# Designing an antibody Fv against a thioesterase superfamily protein

The target, a thioesterase superfamily protein from Gammaproteobacteria: MKYYSRRVIKPEDLNPGQSLFGGRLLSWLDEEAGIFAACQMGSHQLVTRQIRDITFHRPGRQGEVIEFGLALTHTGRTAVTVRCEVRNKQSLAVLATVEAMVFVNLDANGRPSPHKLAPGRRANRVSTPDRKPGL

The starting Fv, numbered sequentially along its heavy (H:) and light (L:) chains, with target residues left unprefixed below: VH: DVQLQESGPSLVKPSQTLSLTCSVTGDSVSDGYWSWIRKFPGNRLEYMGYVDDDGDTYYNPSLKSRISITRDTSKNQYYLDLNSVTTEDTATYYCANFDENYWGQGTLVTVSA VL: DIVLTQSPATLSVTPGNSVSLSCRASQSVSFFLHWYQQKSHESPRLLIKAAKTLESGIPSRFSGSGSGTDFTLSINSVETEDFGMYFCQQSITAPYTFGGGTKLEIK

In silico complex, binder last:
Amino acid sequence: MKYYSRRVIKPEDLNPGQSLFGGRLLSWLDEEAGIFAACQMGSHQLVTRQIRDITFHRPGRQGEVIEFGLALTHTGRTAVTVRCEVRNKQSLAVLATVEAMVFVNLDANGRPSPHKLAPGRRANRVSTPDRKPGL
Amino acid sequence: DVQLQESGPSLVKPSQTLSLTCSVTGDSVSDGYWSWIRKFPGNRLEYMGYVDDDGDTYYNPSLKSRISITRDTSKNQYYLDLNSVTTEDTATYYCANFDENYWGQGTLVTVSA
Amino acid sequence: DIVLTQSPATLSVTPGNSVSLSCRASQSVSFFLHWYQQKSHESPRLLIKAAKTLESGIPSRFSGSGSGTDFTLSINSVETEDFGMYFCQQSITAPYTFGGGTKLEIK
Repeated sequence: MKYYSRRVIKPEDLNPGQSLFGGRLLSWLDEEAGIFAACQMGSHQLVTRQIRDITFHRPGRQGEVIEFGLALTHTGRTAVTVRCEVRNKQSLAVLATVEAMVFVNLDANGRPSPHKLAPGRRANRVSTPDRKPGL
Repeated sequence: DVQLQESGPSLVKPSQTLSLTCSVTGDSVSDGYWSWIRKFPGNRLEYMGYVDDDGDTYYNPSLKSRISITRDTSKNQYYLDLNSVTTEDTATYYCANFDENYWGQGTLVTVSA
Repeated sequence: DIVLTQSPATLSVTPGNSVSLSCRASQSVSFFLHWYQQKSHESPRLLIKAAKTLESGIPSRFSGSGSGTDFTLSINSVETEDFGMYFCQQSITAPYTFGGGTKLEIK
């Protein structure tokens, strides 16, 4: 797993308890994982379909530098799944993980569309890809 | 293929500085976290520290001011310096990258008068 | 530092039988617990990542379980190539720490 970007936790990022607001961290995760997924798929338009198994292991504090580790865990016909880890750059202390973020490549009409990595895993599949309008 | 290879002296005298080189091929030391680990006689493993892609370092508090980890991105190498060694520093030294699961083969360093 | 305690220190087994190795952490490491095999004169080999994820190229007879403070490495139907040292390692924070090891040997 490679760590792709870093952010300093600033005062505007804190909740009333003086730790990194969980909603702020999720917004950063979706942005960083979305950029990663777009690059991997060669996608010009994508949507987040699903976020699974979010765990907050440790609060982030003002002034900490955090980094986002990203890896592909599954490649479907129209979608990819990304695993995410967030840690302190200096101490390597893990702040949060997301086991699966699912991104769907879209065509110009907003419909699920094959991406440049498809169909890398079709021989190992027992189910058809899931298609949902508006993703 | 990524390869990590330790090099340096196999014998060091007490009070001297132990200096090791890790040569990396197939990946760049300017990216990620590059660590040193040692294994003592009796199979105890100790994490020593890292140098990262910005050149920032972390050192195990057990080693404090005795340890220095540096890199040379032009040679694609990173280094361990351990000062004021004693016979208790006799170990097999490994270079590693935990995030990518890279390990060197290890080099035995004996500290003896 | 987070202390990892492995048990037993030595485990004697006849090939074909199954074994379990224990790792206990002094405080929660969540699922950031990894298992390595090390044979004589070799570097550590990652077997199980994040408590239960089998590393690529590792035989399916290896499995991991647990979270928090109690972890188990299981080897179903031990083969002669499986003898050696086994270490657990935590990565929830630096300094990374290792267990004292379990030696798996032929009975």

Every structure and binding outcome here comes from prediction, and none has been measured.

## Heavy-chain CDR1 and CDR2

What does H:Tyr33 to Lys do to the binder's predicted affinity for the target? It raises it. The CDR-H1 tyrosine hydrogen-bonds to Glu67 and the Lys89 backbone, and packs against Glu67, Arg87 and Leu92. Lysine forms a salt bridge with Glu67, keeps the backbone bond, and still lies against Arg87 and Leu92. Pairing with the acid probably outweighs the cost of bringing a positive charge near Arg6 and Arg87. This mutant becomes the baseline, the best design so far, on which further changes are made.

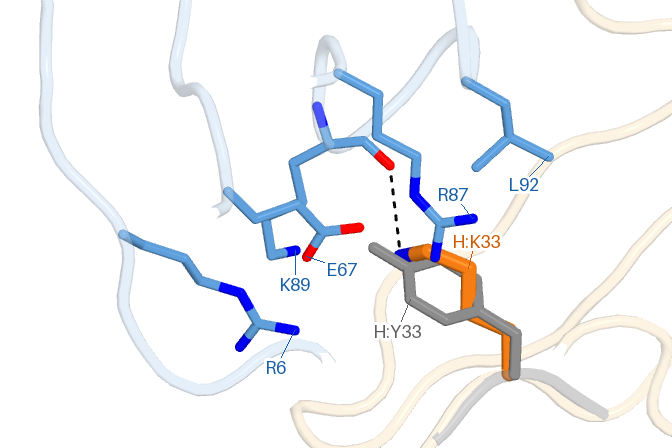
H:Tyr33 to Lys among Arg6, Glu67, Arg87, Lys89 and Leu92, with the old binder laid onto the new pose, the old side chain gray, the new one orange and target residues blue. Throughout, dashed lines are the polar contacts of just the one model drawn; some don't hold up in repeat predictions, and the text doesn't count them.

Which direction does modelled binding move with H:Asp52 to Asn? Sharply downward. The CDR-H2 aspartate forms a salt bridge with Lys89, which asparagine only grazes. The two side chains are almost the same shape, so the missing charge is the likely cause in this setting. The baseline keeps Asp52.

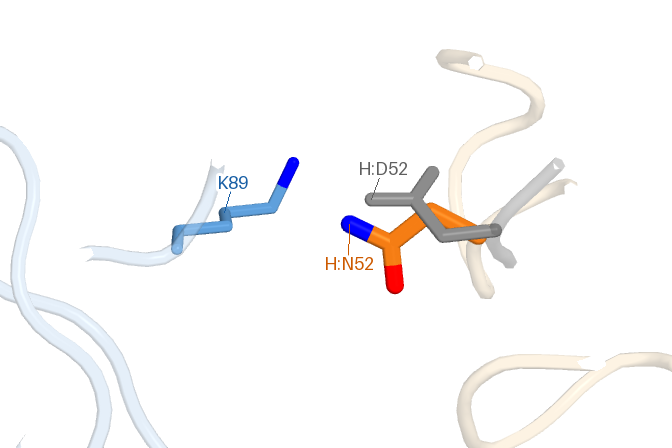
H:Asp52 to Asn, shown with the target's Lys89.

Does H:Asp54 to Glu compromise predicted binding relative to the baseline? No, it roughly matches it. Aspartate pairs with Lys89, and the longer glutamate reaches both Lys89 and Arg6. The added salt bridge brings no clear benefit, perhaps because a flexible side chain gives up freedom to make it. Either acid seems to serve, and Asp54 stays.

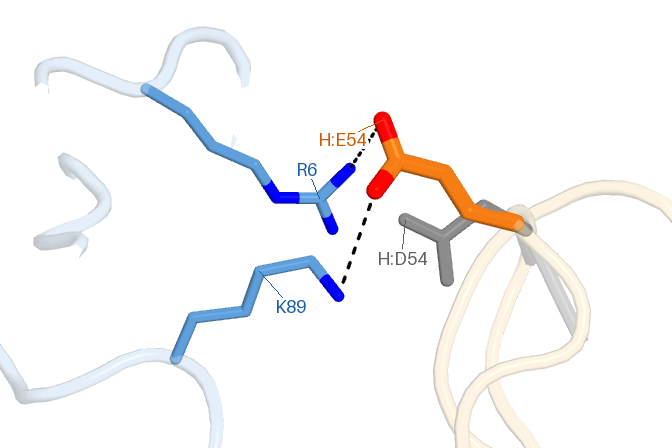
H:Asp54 to Glu, shown with the target's Arg6 and Lys89.

What verdict would you give H:Tyr50 to Trp? Unfavourable; computed binding goes down. This CDR-H2 tyrosine hydrogen-bonds to the backbone of Lys89 and Gln90 while resting against Leu92. Tryptophan packs against Gln90 and Leu92 but lacks the hydroxyl, and those bonds disappear. Nearby, H:Asp52 gains a salt bridge with Arg6 but also approaches the like-charged Glu67. A larger ring appears to be a poor trade for the polar tip, and the change is dropped.

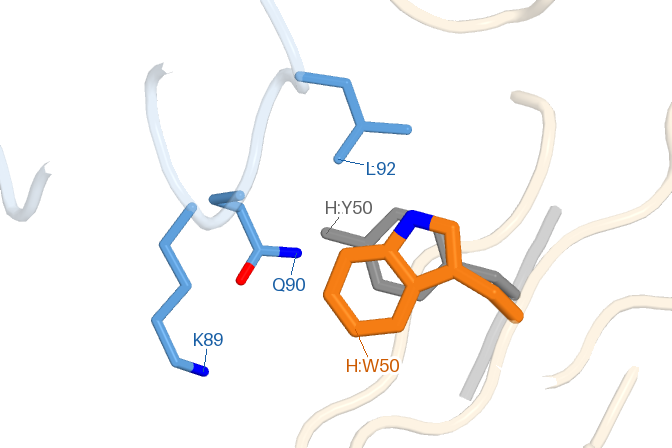
H:Tyr50 to Trp, shown with the target's Lys89, Gln90 and Leu92.

Do H:Asp31 to Ile, H:Tyr50 to Leu, H:Asp52 to Glu and, in CDR-L3, L:Ser91 to His together weaken the interaction? Yes, the prediction is much weaker. H:Ile31 gains packing on Lys2, while L:His91, like the serine, only brushes the target. H:Leu50 retains contact with Leu92 but cannot make tyrosine's backbone bonds. H:Glu52 still pairs with Lys89, though it sits near the acidic Glu67. The pose shifts, and H:Lys33 loses its hold on Arg87 and the Lys89 backbone. No single change can be blamed, and none is kept.

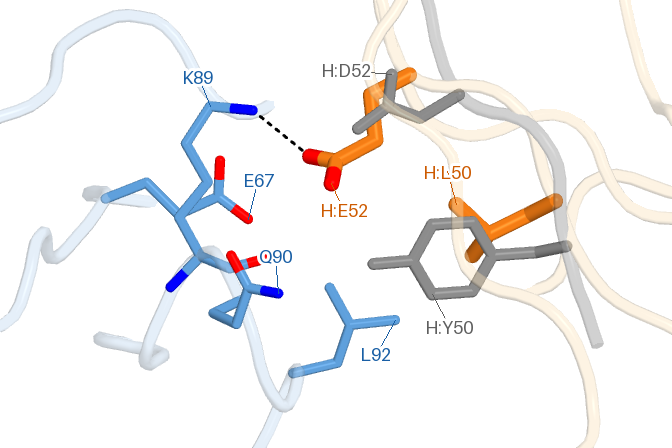
H:Tyr50 to Leu and H:Asp52 to Glu, shown with the target's Glu67, Lys89, Gln90 and Leu92.

Can you tell whether H:Tyr50 to Thr affects binding? It seems to: predicted binding weakens. Threonine has a hydroxyl, but its short side chain makes no lasting contact with the target. The bonds to Lys89 and Gln90 and the packing on Leu92 all go, as does the bond from H:Lys33 to the Lys89 backbone. Taken with tryptophan and leucine, this suggests that the position needs both tyrosine's reach and its hydroxyl. Tyr50 stays.

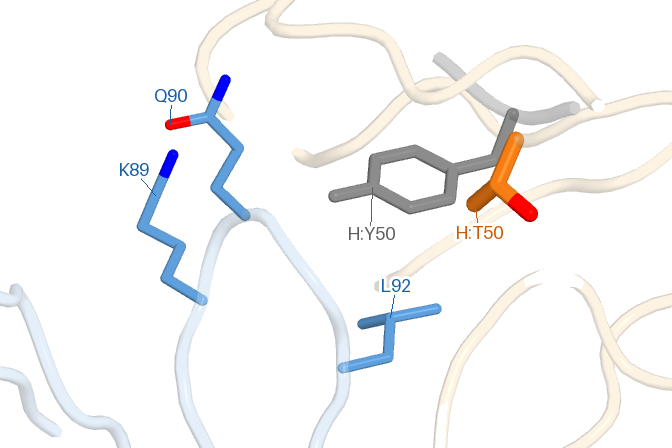
H:Tyr50 to Thr, shown with the target's Lys89, Gln90 and Leu92.

## The light-chain face and the charged heavy-chain loops

What does L:Phe32 to Leu do to the computed affinity? It raises it. The CDR-L1 phenylalanine lies against His57, Val94 and Thr97. Leucine keeps His57 and Val94, and its neighbour L:Phe31 now packs on Thr55, although H:Thr57 loses a backbone hydrogen bond to Gln90. The smaller hydrophobic side chain may let the loop settle more comfortably, but the contacts alone do not establish that. Leu32 joins H:Lys33 in the new baseline.

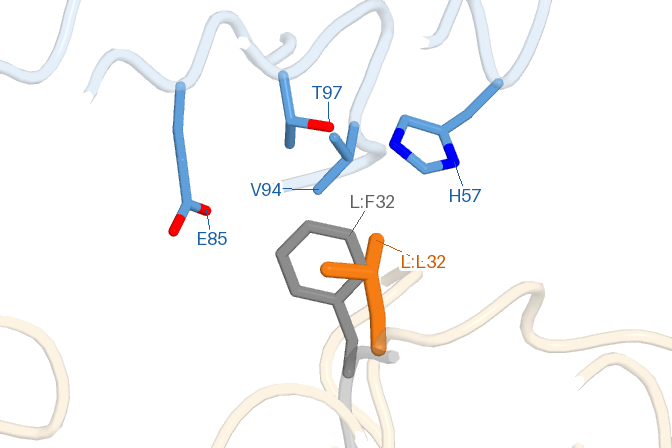
L:Phe32 to Leu, shown with the target's His57, Glu85, Val94 and Thr97.

Which direction does predicted binding move with H:Asp27 to Glu, H:Asp53 to Gly, H:Thr57 to Gly and H:Asp99 to Ser? Downward. The salt bridges from H:Asp27 to Lys2 and from H:Asp53 to Arg6 vanish, while position 57 remains at the fringe of Gln90. In CDR-H3, H:Asp99 pairs with Arg87, packs on Tyr3 and bonds backbone to backbone with Met1; serine offers only a hydrogen bond to the Met1 backbone. Losing so much charge pairing plausibly explains the decline, though the changes cannot be separated. The baseline stands.

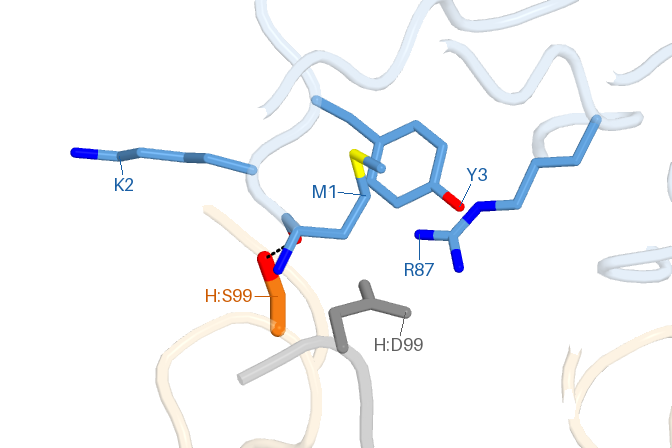
H:Asp99 to Ser, shown with the target's Met1, Lys2, Tyr3 and Arg87.

Do H:Asp27 to Glu, H:Asp54 to Ser, H:Asp56 to Ile and L:Ile92 to Leu compromise binding relative to the baseline? Yes, in the model they do. H:Glu27 fails to hold Lys2, and H:Glu100 loses its salt bridge there too. H:Asp54 and H:Asp56 both pair with Lys89; their replacements give a hydrogen bond to Lys89 and packing on Gln90, respectively, while H:Asp53 picks up the lysine. In CDR-L3, L:Leu92 keeps the backbone bond to Val94 and adds packing on His57 and Val94. Any benefit from that packing may be masked by the lost charges. The mutant is set aside.

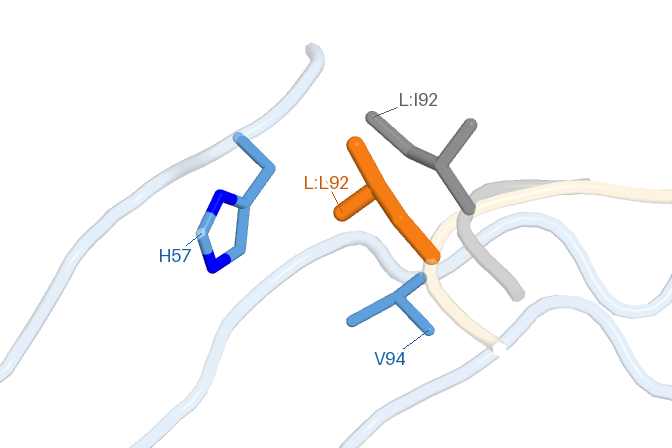
L:Ile92 to Leu, shown with the target's His57 and Val94.

What verdict would you give H:Asp52 to Asn on the baseline that now carries L:Leu32? Strongly unfavourable; predicted binding falls a long way. Asparagine again gives up the salt bridge and hardly meets Lys89. H:Asp53 gains a pairing with that lysine, but H:Asp56 loses its own, and H:Asp27 lets go of Lys2. Neutralising this position seems to disturb the surrounding charge network, and the change is not adopted.

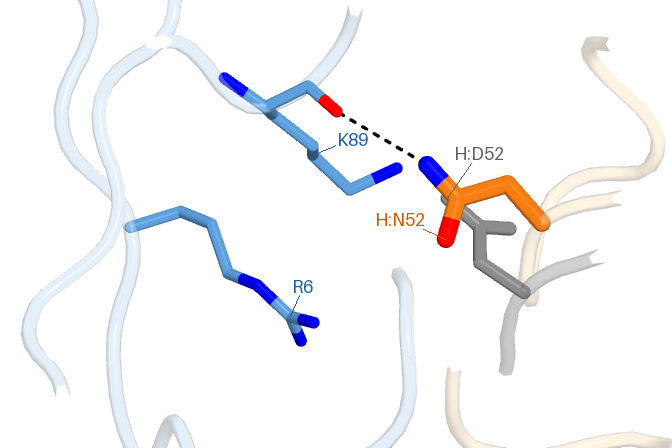
H:Asp52 to Asn, shown with the target's Arg6 and Lys89.

Does L:Ser30 to Thr weaken the interaction? No, the modelled interaction is essentially unaffected. Both CDR-L1 side chains hydrogen-bond to His57, and threonine, with its extra methyl group, also packs against it. Either small hydroxyl residue appears adequate, so Ser30 remains.

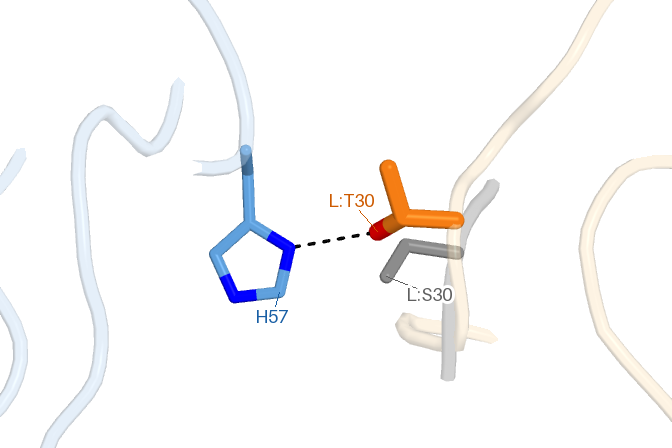
L:Ser30 to Thr, shown with the target's His57.

Can you tell whether H:Asp99 to Glu affects binding? It seems to: computed binding weakens. Glutamate preserves the backbone bond to Met1, the packing on Tyr3 and the salt bridge with Arg87, so the local contacts do not explain the result. The losses lie elsewhere, as H:Asp27 parts from Lys2, L:Ser30 from His57 and L:Phe31 from Thr55. Accommodating the longer acid may nudge the whole Fv. The baseline keeps Asp99.

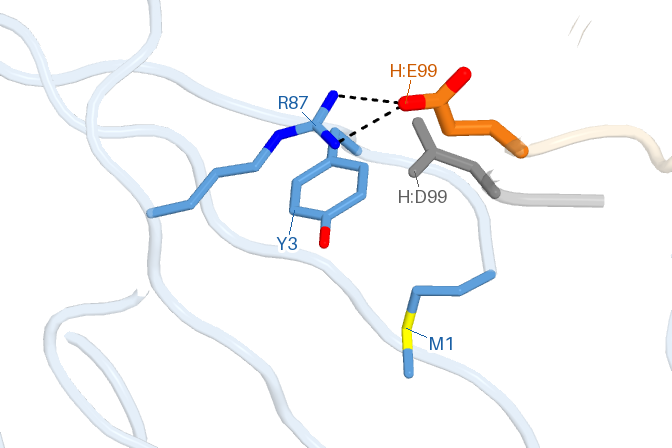
H:Asp99 to Glu, shown with the target's Met1, Tyr3 and Arg87.

## Across CDR1, CDR2 and CDR3

What do H:Asp31 to Ser, H:Lys33 to Tyr, H:Asp56 to Asn and L:Thr93 to Ile do to the predicted affinity? They lower it greatly. Restoring tyrosine exchanges the Glu67 salt bridge for a hydrogen bond and gives up packing on Arg87. H:Asn56 loses aspartate's pairing with Lys89. H:Ser31 drops only faint contacts with Lys2 and Lys132, and L:Ile93 lies against Ala93 as threonine does. The result agrees with the earlier preference for H:Lys33, but the other changes may share responsibility. None carries forward.

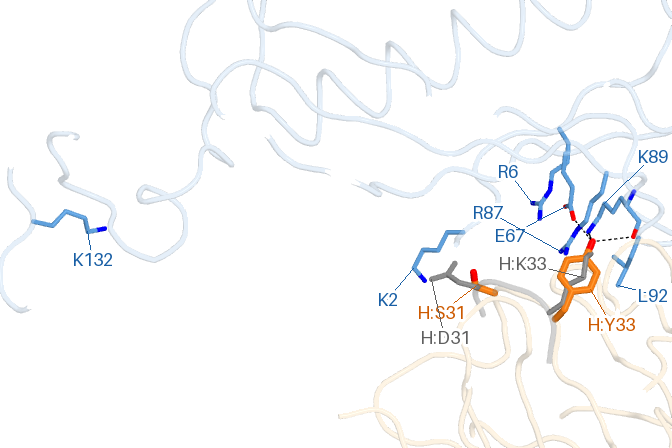
H:Lys33 to Tyr and H:Asp31 to Ser, shown with the target's Lys2, Arg6, Glu67, Arg87, Lys89, Leu92 and Lys132.

Which direction does modelled binding move with H:Asp31 to Asn, H:Tyr102 to Phe, L:Ser30 to Thr and L:Ser91 to Lys? Steeply downward. No reliable bound arrangement emerges, so the new contacts are unknown. In the baseline, H:Asp31 is peripheral and H:Tyr102 has no stable target contact, while the L:Ser30 change is neutral by itself. L:Ser91 sits at the edge of the hydrophobic Leu92 and Val94, where a long, charged lysine could be awkward, but that is conjecture. The baseline is unchanged.

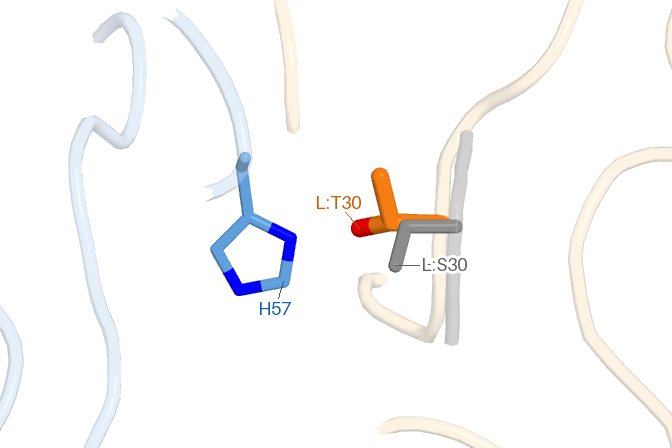
L:Ser30 to Thr near the target's His57, with the mutant laid onto the earlier design's pose.

Do H:Asp52 to Asn, L:Val29 to Ile, L:Ile92 to Phe and L:Ala94 to Gly compromise binding relative to the baseline? No, they are a predicted improvement. L:Phe92 keeps the backbone bond to Val94 and adds packing against His57 and Val94. L:Gly94 gives up alanine's contact with Leu92 but retains the backbone bond to Ser91. Position 29 makes no steady contact before or after, yet nearby L:Phe31 gains packing on Arg83, and L:Leu32 on Glu85.

H:Asn52 again loses the Lys89 salt bridge, with H:Asp53 stepping in as H:Asp56 lets go. That same exchange accompanies a large predicted loss when Asn52 is introduced alone, so the light-chain changes probably compensate, though none can be credited individually. All four changes enter the baseline.

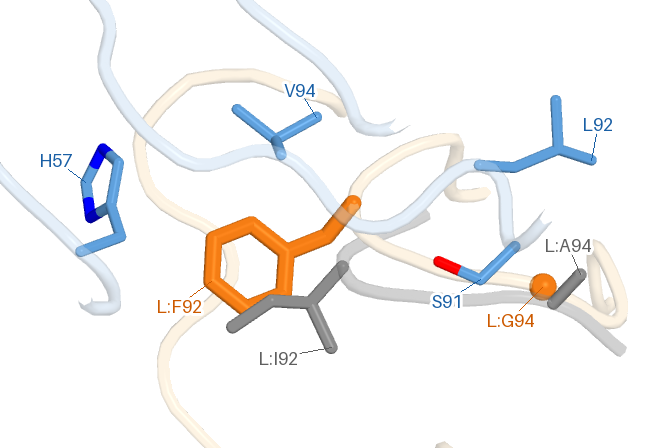
L:Ile92 to Phe and L:Ala94 to Gly, shown with the target's His57, Ser91, Leu92 and Val94.

What verdict would you give H:Asn101 to Asp? Very unfavourable; predicted binding drops sharply. Neither side chain at this CDR-H3 position holds a contact with the target, so the effect is presumably indirect. H:Lys33 loses its packing on Arg87 and Leu92 and its bond to the Lys89 backbone, although H:Asp56 regains Lys89. Another acid following H:Asp99 and H:Glu100 may reshape the loop and unsettle its neighbours. Asn101 stays.

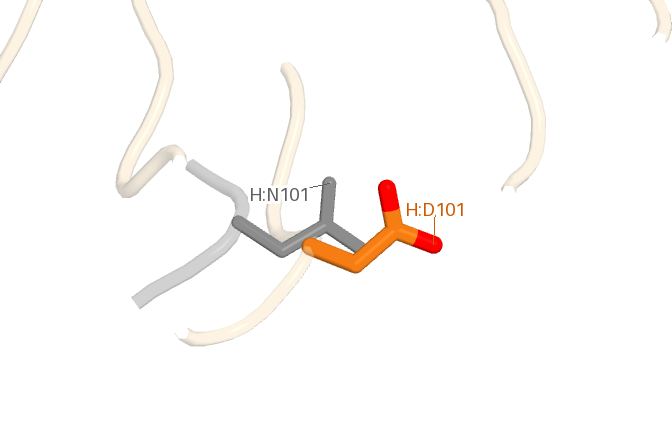
H:Asn101 to Asp, with no target residue near enough to be drawn.

## The whole interface

The best design carries H:Tyr33 to Lys, H:Asp52 to Asn, L:Val29 to Ile, L:Phe32 to Leu, L:Ile92 to Phe and L:Ala94 to Gly. It is predicted to bind far better than the starting Fv, with a confidently modelled interface.

Its sequence: VH: DVQLQESGPSLVKPSQTLSLTCSVTGDSVSDGKWSWIRKFPGNRLEYMGYVNDDGDTYYNPSLKSRISITRDTSKNQYYLDLNSVTTEDTATYYCANFDENYWGQGTLVTVSA VL: DIVLTQSPATLSVTPGNSVSLSCRASQSISFLLHWYQQKSHESPRLLIKAAKTLESGIPSRFSGSGSGTDFTLSINSVETEDFGMYFCQQSFTGPYTFGGGTKLEIK

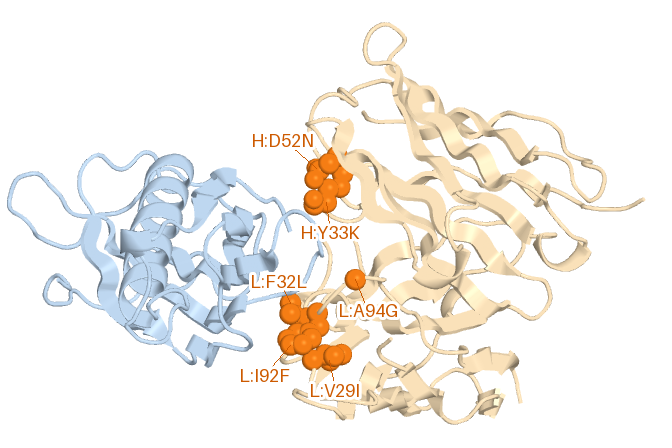
The whole final complex, with the target pale blue, the binder pale orange and side chains that differ from the start as orange spheres.

On the heavy chain, the predictions favor H:Lys33 to pair with Glu67, and H:Tyr50 to reach the Lys89 and Gln90 backbone while covering Leu92. Around them, the target's basic residues call for acids: H:Asp53 and H:Asp54 for Arg6 and Lys89, the short H:Asp99 for Arg87, and H:Glu100 for Lys2. Glutamate also serves at H:54.

On the light chain, they favor hydrophobic packing, with L:Leu32 against Val94 and Thr97, and L:Phe31 against Arg83 and the strand from Thr97 to Glu99. L:Phe92 covers His57 and Val94, though its contribution is not isolated. The CDR-L3 backbone bonds to Ser91 and Val94, L:Tyr96 meets Arg87 and Leu92, and a small hydroxyl side chain suits L:30.

The predictions argue against replacing H:Tyr50, lengthening H:Asp99, adding an acid at H:101 or stripping several interface acids at once. Bulky residues at L:91 deserve caution, though they appear only in combined mutants. Removing the charge at H:52 is strongly disfavored by itself, and is tolerated here only alongside the light-chain changes that accompany it.